A lysine at the edge of a row of helical leucines and threonines marked the binding site on the target, a low molecular weight phosphatase family protein from Saccharospirillum. All structures here were predicted, and the binding outcomes were computed from them rather than measured.

Target sequence: MMTTAGSLPIQDNWINNRFGSKKGMLNYTLFETKRLIGQYSSLIVKPNLRPQRLVFVCVGNICRSPLAEAVATTLGYNAISYGLDTRGGDQADPRAISFGNSIYVDLVNHKTRKIDEYCAKDGDLLVCMEPKHLRILEKLGNRTPVTLLGLYGVKPCAYLHDPYNSRPSFFNHCESKVAAATKALIDHVT

Starting minibinder, 66 residues: SKKKKRIQRKLLRQIRYLAQVIIGGSSDPKLVKKARKAVKRFKKSGFTEEDLDDVFDALFKLLEQQ

Co-folded model of the target and the binder:
Amino acid sequence: MMTTAGSLPIQDNWINNRFGSKKGMLNYTLFETKRLIGQYSSLIVKPNLRPQRLVFVCVGNICRSPLAEAVATTLGYNAISYGLDTRGGDQADPRAISFGNSIYVDLVNHKTRKIDEYCAKDGDLLVCMEPKHLRILEKLGNRTPVTLLGLYGVKPCAYLHDPYNSRPSFFNHCESKVAAATKALIDHVT
Amino acid sequence: SKKKKRIQRKLLRQIRYLAQVIIGGSSDPKLVKKARKAVKRFKKSGFTEEDLDDVFDALFKLLEQQ
């Protein structure tokens, strides 16, 4: 058994590769502790819910939610995505486009959408990347059912890290988790 | 504040094995067993979400001192 460094705050390349930063490691640990003690259990939607549309949400709508939208659409599910703090009309991040190409999911024509353009439809399920996104939607008066994308699959995690400022290996790690979780969510709700 | 620090120290002791499993990725059966006991203990305790946030805020401050 190999034990990686358990002493904080020693920084090395394995921390950056796995967690993006020391702060990323602490955030991951906080949210995983909260998940394991049950604080997010009520967000897991019932199996076979069959929402009519998946509405993916992140901050910029350039890395995580466009990939999730594109994965869902490629699997034949009705999906759209929005950003909580974005200008609107911008392309997805070039690194997200490149990652999507590597798994045959097309993001090239994505245009960022501002959350204030969101019009709820019956049967929507809002799918956030982090618990903080849920609180922002609540403050905006959201009444549409919400969940966390990372809660689905064999390795659940309440916190899908924002890869924007990440080194290439961590960026691709984050994107792969988003893609896998999207497939798992669709399996769960159908 | 003095009572709050005692709660923080007790909470950190309860979750340290869980944190080690989360961060280190260890499959050591003894560590995993201790981590599971910590989860059960926390669920039965009076610790709040705020207590956990306070522990991690303290850890973030220690990280900034490095």

That lysine, target Lys34, formed salt bridges with Glu49 and Asp53 on the binder's third helix. Along the same binder helix, Leu52, Phe56, Leu59, Phe60 and Leu63 covered the target from Lys34 back to Lys22. The binder's first helix lay against target residues including Met25, Thr33 and Leu36, while its second reached Leu36 and Ile37. Each trial modified the best design so far, called the template.

In trial 1, p.Phe56Arg in the third helix was predicted to be severely damaging. The phenylalanine had rested on target Thr29 and Leu30, and with arginine no reliable binding pose emerged. A charged group was probably costly to bury on this largely nonpolar patch.

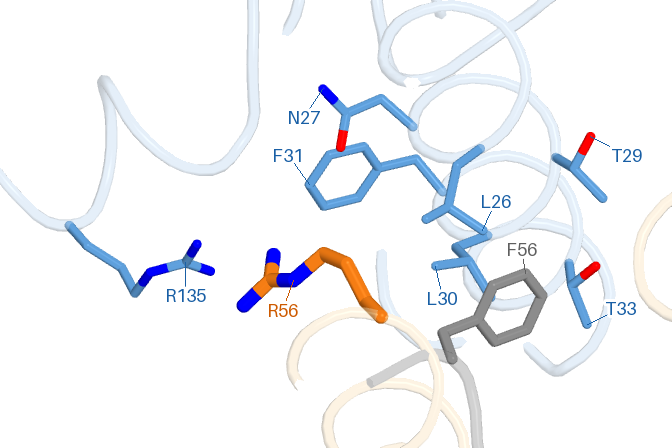
The p.Phe56Arg replacement, with the old side chain gray, the new one orange, and target residues including Thr29 and Leu30 blue. Each close-up shows one of several predicted models, with close polar atoms joined by dashes; a bond that most other predictions lack is treated as absent in the text.

Trial 2 placed p.Asp28Phe in a binder loop, and the modelled interaction got much weaker. The aspartate had made no consistent target contact, yet the variant could not be positioned with confidence. The contacts did not explain this loss.

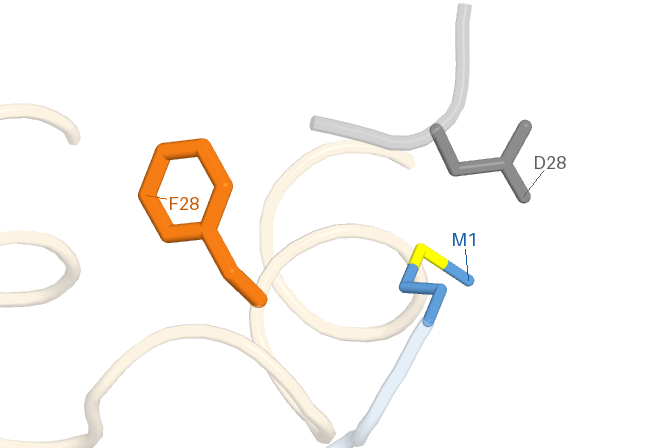
The p.Asp28Phe variant laid onto the earlier pose, with target Met1.

In trial 3, p.Phe56Ile was predicted to be highly deleterious. The packing on target Thr29 and Leu30 gave way to an uncertain pose. Since isoleucine is also hydrophobic, the size or flat shape of the ring probably mattered as well.

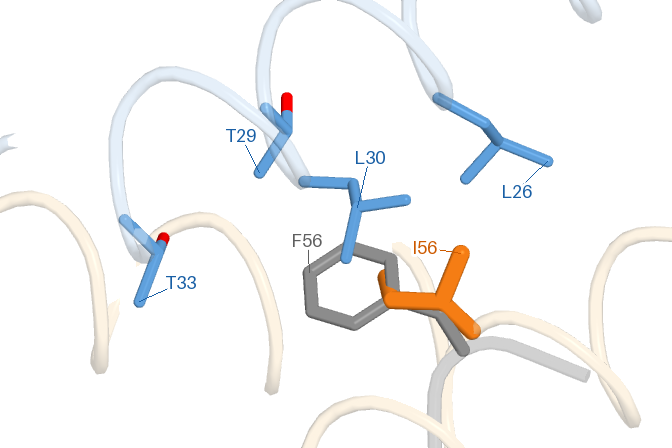
A view of p.Phe56Ile with target Leu26, Thr29, Leu30 and Thr33.

The variant in trial 4, p.Phe60Leu, was predicted to bind more weakly. One helical turn beyond binder Phe56, the ring had touched target Lys23, Leu26 and Asn27. Leucine missed Asn27, and binder Leu63 lost target Lys23, suggesting that the smaller side chain covered this surface less well.

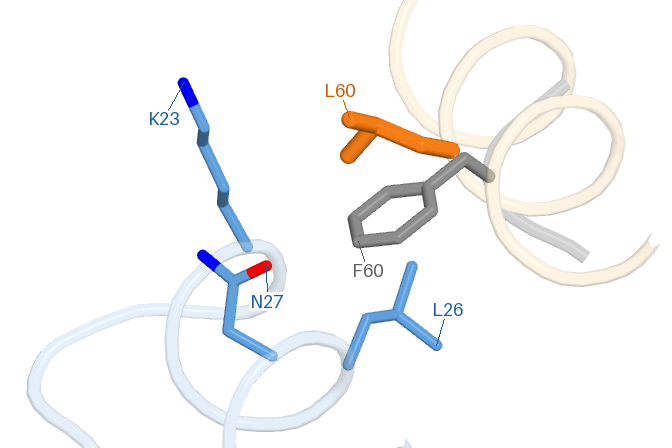
The p.Phe60Leu replacement beside target Lys23, Leu26 and Asn27.

Trial 5, p.Phe42Trp in the second helix, was predicted to be harmful. Both rings lay against target Ile37, but binder Ile22 lost its contact with target Leu36. The bulkier indole may have disturbed nearby packing.

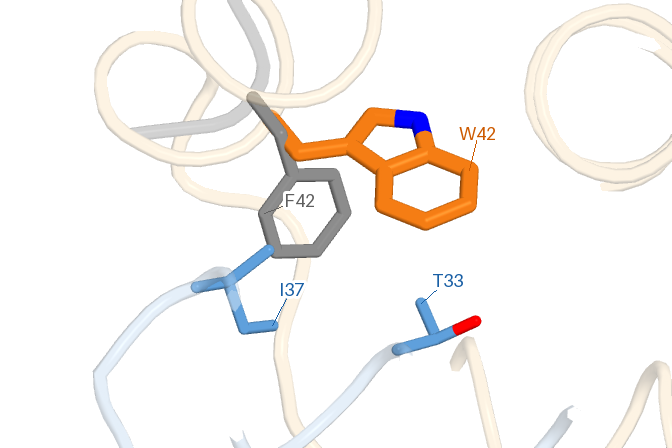
Target Thr33 and Ile37 around p.Phe42Trp.

Trial 6 combined p.Ala19Gly with p.Phe60Val, and the modelled interaction got weaker. Position 19, in the binder's first helix, only grazed target Thr29 before and after. Valine retained target Lys23 but gave up Leu26 and Asn27. Reduced packing or the poorer helix propensity of both new residues could have contributed, and neither replacement was tested alone.

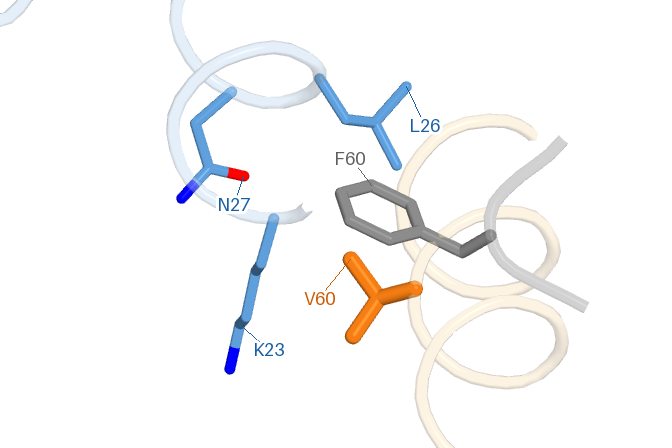
The p.Phe60Val replacement with target Lys23, Leu26 and Asn27.

In trial 7, p.Phe60Trp was predicted to be neutral and was not kept. Tryptophan held target Lys23 and Leu26 and traded Asn27 for Lys22, while binder Leu63 lost both lysines. Another aromatic ring seemed an adequate substitute, perhaps because a flat face can lie along the hydrocarbon part of lysine.

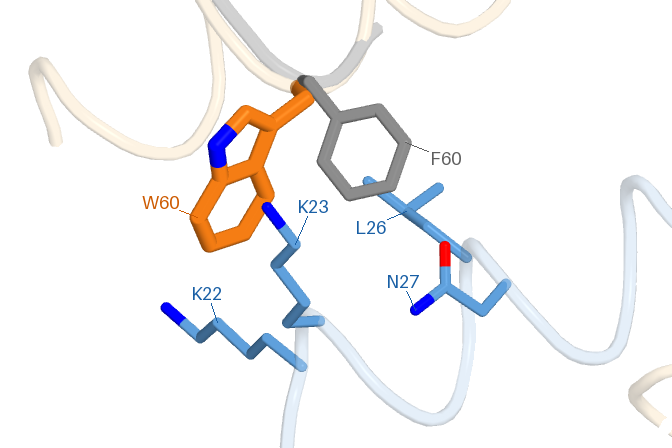
A view of p.Phe60Trp among target Lys22, Lys23, Leu26 and Asn27.

With p.Phe56Gln in trial 8, the binder was predicted to bind more weakly. It adopted a different pose, in which glutamine touched target Leu30 but not Thr29. The penalty was smaller than for isoleucine, so hydrophobicity alone could not account for this position's preferences.

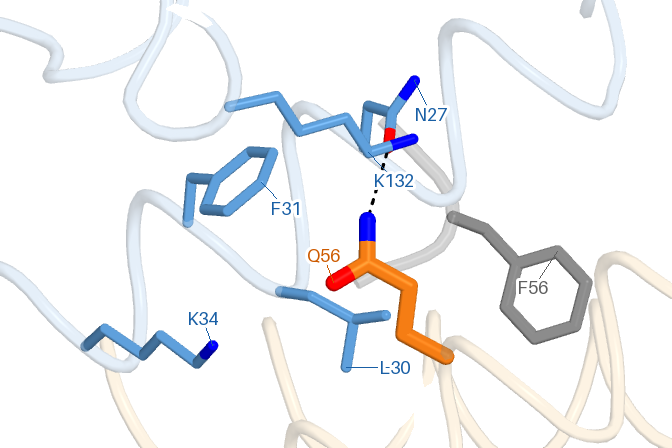
The p.Phe56Gln replacement near target Asn27, Leu30 and Phe31, with the old binder laid onto the new pose.

Trial 9, p.Glu50Lys in the third helix, was predicted to be advantageous and became the template. Neither side chain touched the target consistently. Reversing the charge may have altered electrostatics within the binder, but the contacts offered no explanation.

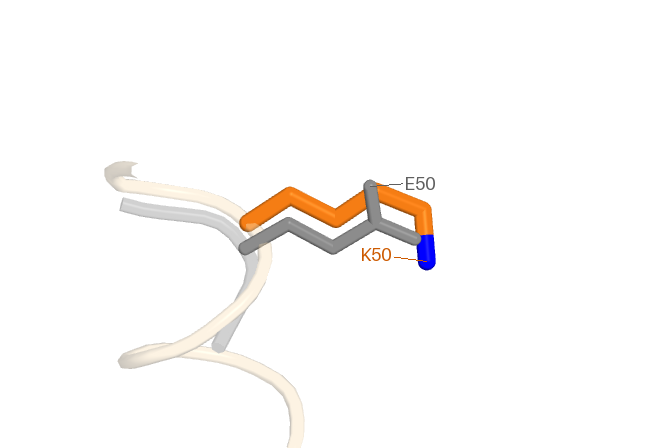
The p.Glu50Lys replacement, with no target residue close enough to draw.

Trial 10 paired p.Leu11Val with p.Arg16Lys in the first helix, and the modelled interaction got stronger. Both were carried forward. Neither position had a steady target partner before or after, although binder Glu49 gained a hydrogen bond to target Gln39. The benefit appeared indirect and could not be assigned to either replacement.

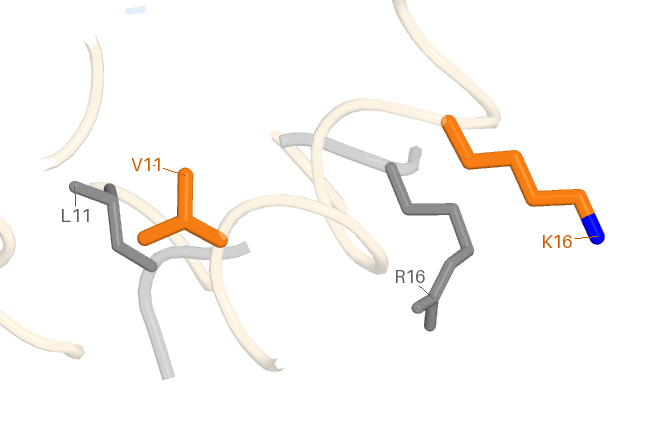
The p.Leu11Val and p.Arg16Lys replacements, with no target residue within drawing range.

In trial 11, p.Phe56Asn and p.Phe60Val together were predicted to be very harmful. Asparagine kept only target Leu30, and valine merely brushed Lys23 and Leu26. As the pose shifted, binder Ile7, Val11 and Gln14 found target contacts, while binder Ile22 left target Tyr28, Glu32 and Leu36. The new packing apparently could not offset losing both rings.

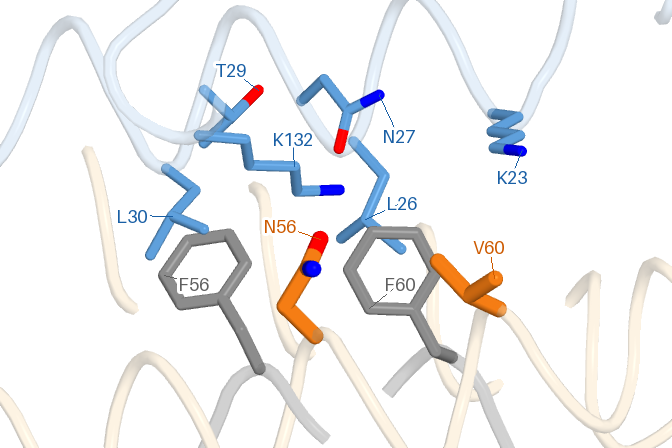
The p.Phe56Asn and p.Phe60Val pair with target residues including Lys23, Leu26 and Leu30.

Trial 12 made p.Asp54Glu in the third helix, and the modelled interaction got far weaker. Neither acid engaged the target steadily. Binder Ile22 lost target Leu36, but this hardly explained so large an effect from one added methylene group.

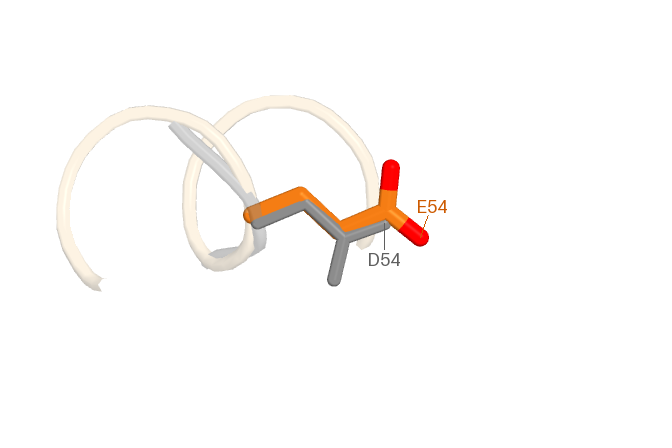
A view of p.Asp54Glu, with no target residue near enough to show.

In trial 13, p.Glu49Asn with p.Leu52Gln was predicted to be strongly deleterious. The glutamate had bonded to target Lys34 and Gln39, and the leucine had nestled among target Leu30, Thr33 and Lys34. Neither new amide held a contact. The pose moved, breaking binder Asp53's salt bridge and separating binder Phe60 from target Lys23 and Asn27. Lost charge, lost hydrophobic packing or both could have been responsible.

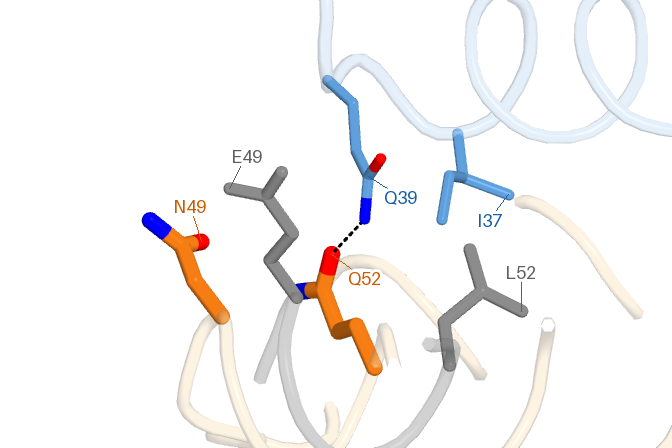
The p.Leu52Gln and p.Glu49Asn pair near target Ile37 and Gln39, with the old binder laid onto the new pose.

Trial 14, p.Leu63Trp near the end of the third helix, was predicted to be tolerated, with no clear gain, so the template stayed. Tryptophan kept target Lys22 and Leu26, dropped Lys23 and reached Ile15 and Met25, while binder Phe60 lost target Asn27. The gains and losses may have cancelled.

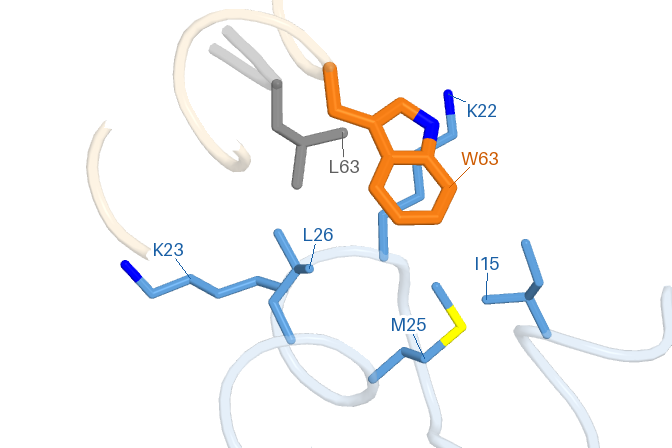
Target Ile15, Lys22, Lys23, Met25 and Leu26 around p.Leu63Trp.

Carrying p.Ala19Gln and p.Asp53Gln, the variant in trial 15 was predicted to bind much more weakly. Binder position 19 lost its faint touch on target Thr29, and at position 53 a hydrogen bond replaced the salt bridge to target Lys34. Binder Glu49 also lost its packing on that lysine and its hydrogen bond to target Gln39. Poorer charge pairing was a plausible cause, though the two effects were not separated.

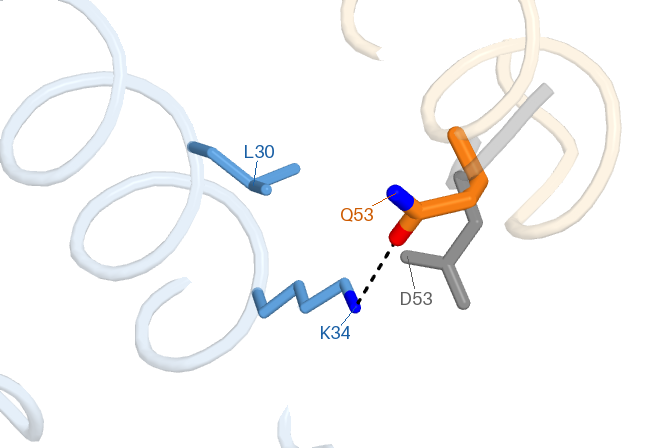
The p.Asp53Gln replacement beside target Leu30 and Lys34.

In trial 16, p.Leu52Phe was predicted to be damaging. The ring kept target Leu30 and Thr33 but lost Lys34, suggesting a poorer fit than leucine. The binder shifted, bringing its Ile7, Val11 and Tyr17 onto target Leu36, Thr33 and Trp14, respectively, and taking its Ile22 off target Tyr28, Glu32 and Leu36.

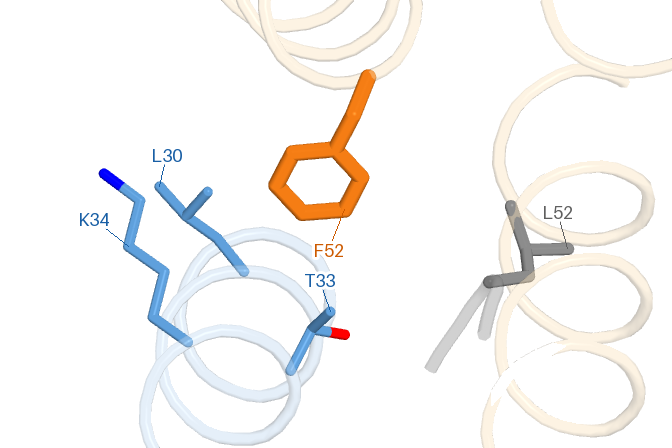
A view of p.Leu52Phe with target Leu30, Thr33 and Lys34, the old binder laid onto the new pose.

Trial 17, p.Ile23Met at the end of the first helix, was predicted to be very harmful. Isoleucine had touched target Trp14 and Met25, with a backbone hydrogen bond to target Arg18. Methionine retained only Met25, and binder Glu49 lost its hydrogen bond to target Gln39. The stiffer, branched side chain may have seated this helix end better.

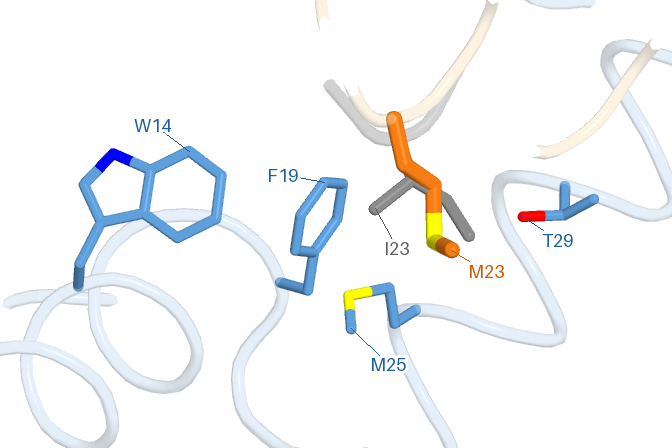
The p.Ile23Met replacement among target Trp14, Phe19, Met25 and Thr29.

In trial 18, p.Leu18Ala in the first helix was predicted to be beneficial and was kept. Leucine had only skimmed target Thr33 and Leu36, whereas alanine sat against target Met25 in a shifted pose. Binder Ile7 and Lys10 gained target Leu36, and binder Val11 gained target Thr33, while binder Ile22 left target Tyr28, Glu32 and Leu36. Removing bulk may have let the helix settle better. Similar shifts had accompanied losses in trials 11 and 16, but here the third helix kept its side chains.

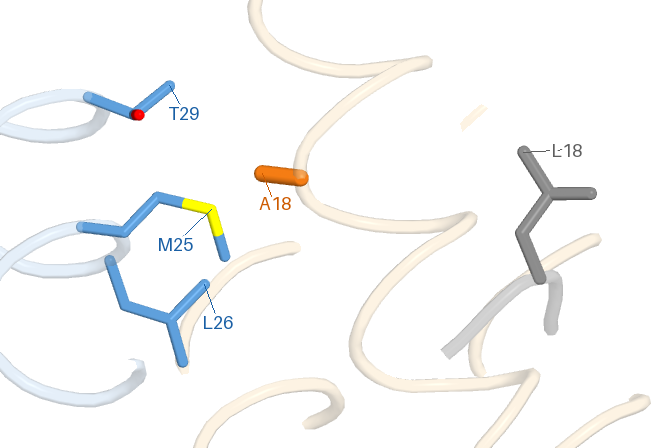
The p.Leu18Ala replacement near target Met25, Leu26 and Thr29, with the old binder laid onto the new pose.

This variant was the best overall, carrying p.Leu11Val, p.Arg16Lys, p.Leu18Ala and p.Glu50Lys. Its interface was modelled with confidence, and it was predicted to bind far more tightly than the starting design.

Final sequence: SKKKKRIQRKVLRQIKYAAQVIIGGSSDPKLVKKARKAVKRFKKSGFTEKDLDDVFDALFKLLEQQ

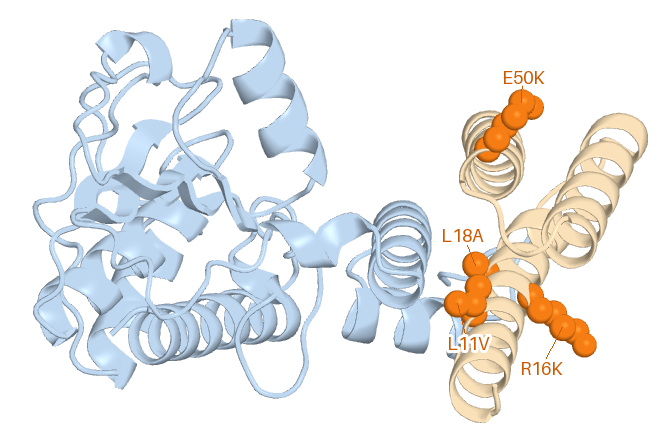
The whole final complex, with the target pale blue, the binder pale orange and side chains differing from the start as orange spheres.

The predictions favored a hydrophobic binder face along target Leu26, Thr29, Leu30 and Thr33, with acids at one end. On the binder's third helix, that meant phenylalanine at 56, an aromatic ring at 60, leucine at 52, and leucine or tryptophan at 63. Binder Asp53 paired with target Lys34, and binder Glu49 with target Gln39. On the first helix, the predictions preferred a small residue at 18 and, in the earlier pose, isoleucine over methionine at 23. In the final pose, binder Ile7, Lys10 and Val11 covered target Leu36, while binder Tyr17, Ala18, Val21 and Ile22 gathered around target Met25. The predictions argued against replacing binder Phe56, shrinking position 60, enlarging 42 or 52 and, from paired replacements only, neutralizing 49 or 53. They also favored keeping binder Asp28 and Asp54, although neither had a steady target contact.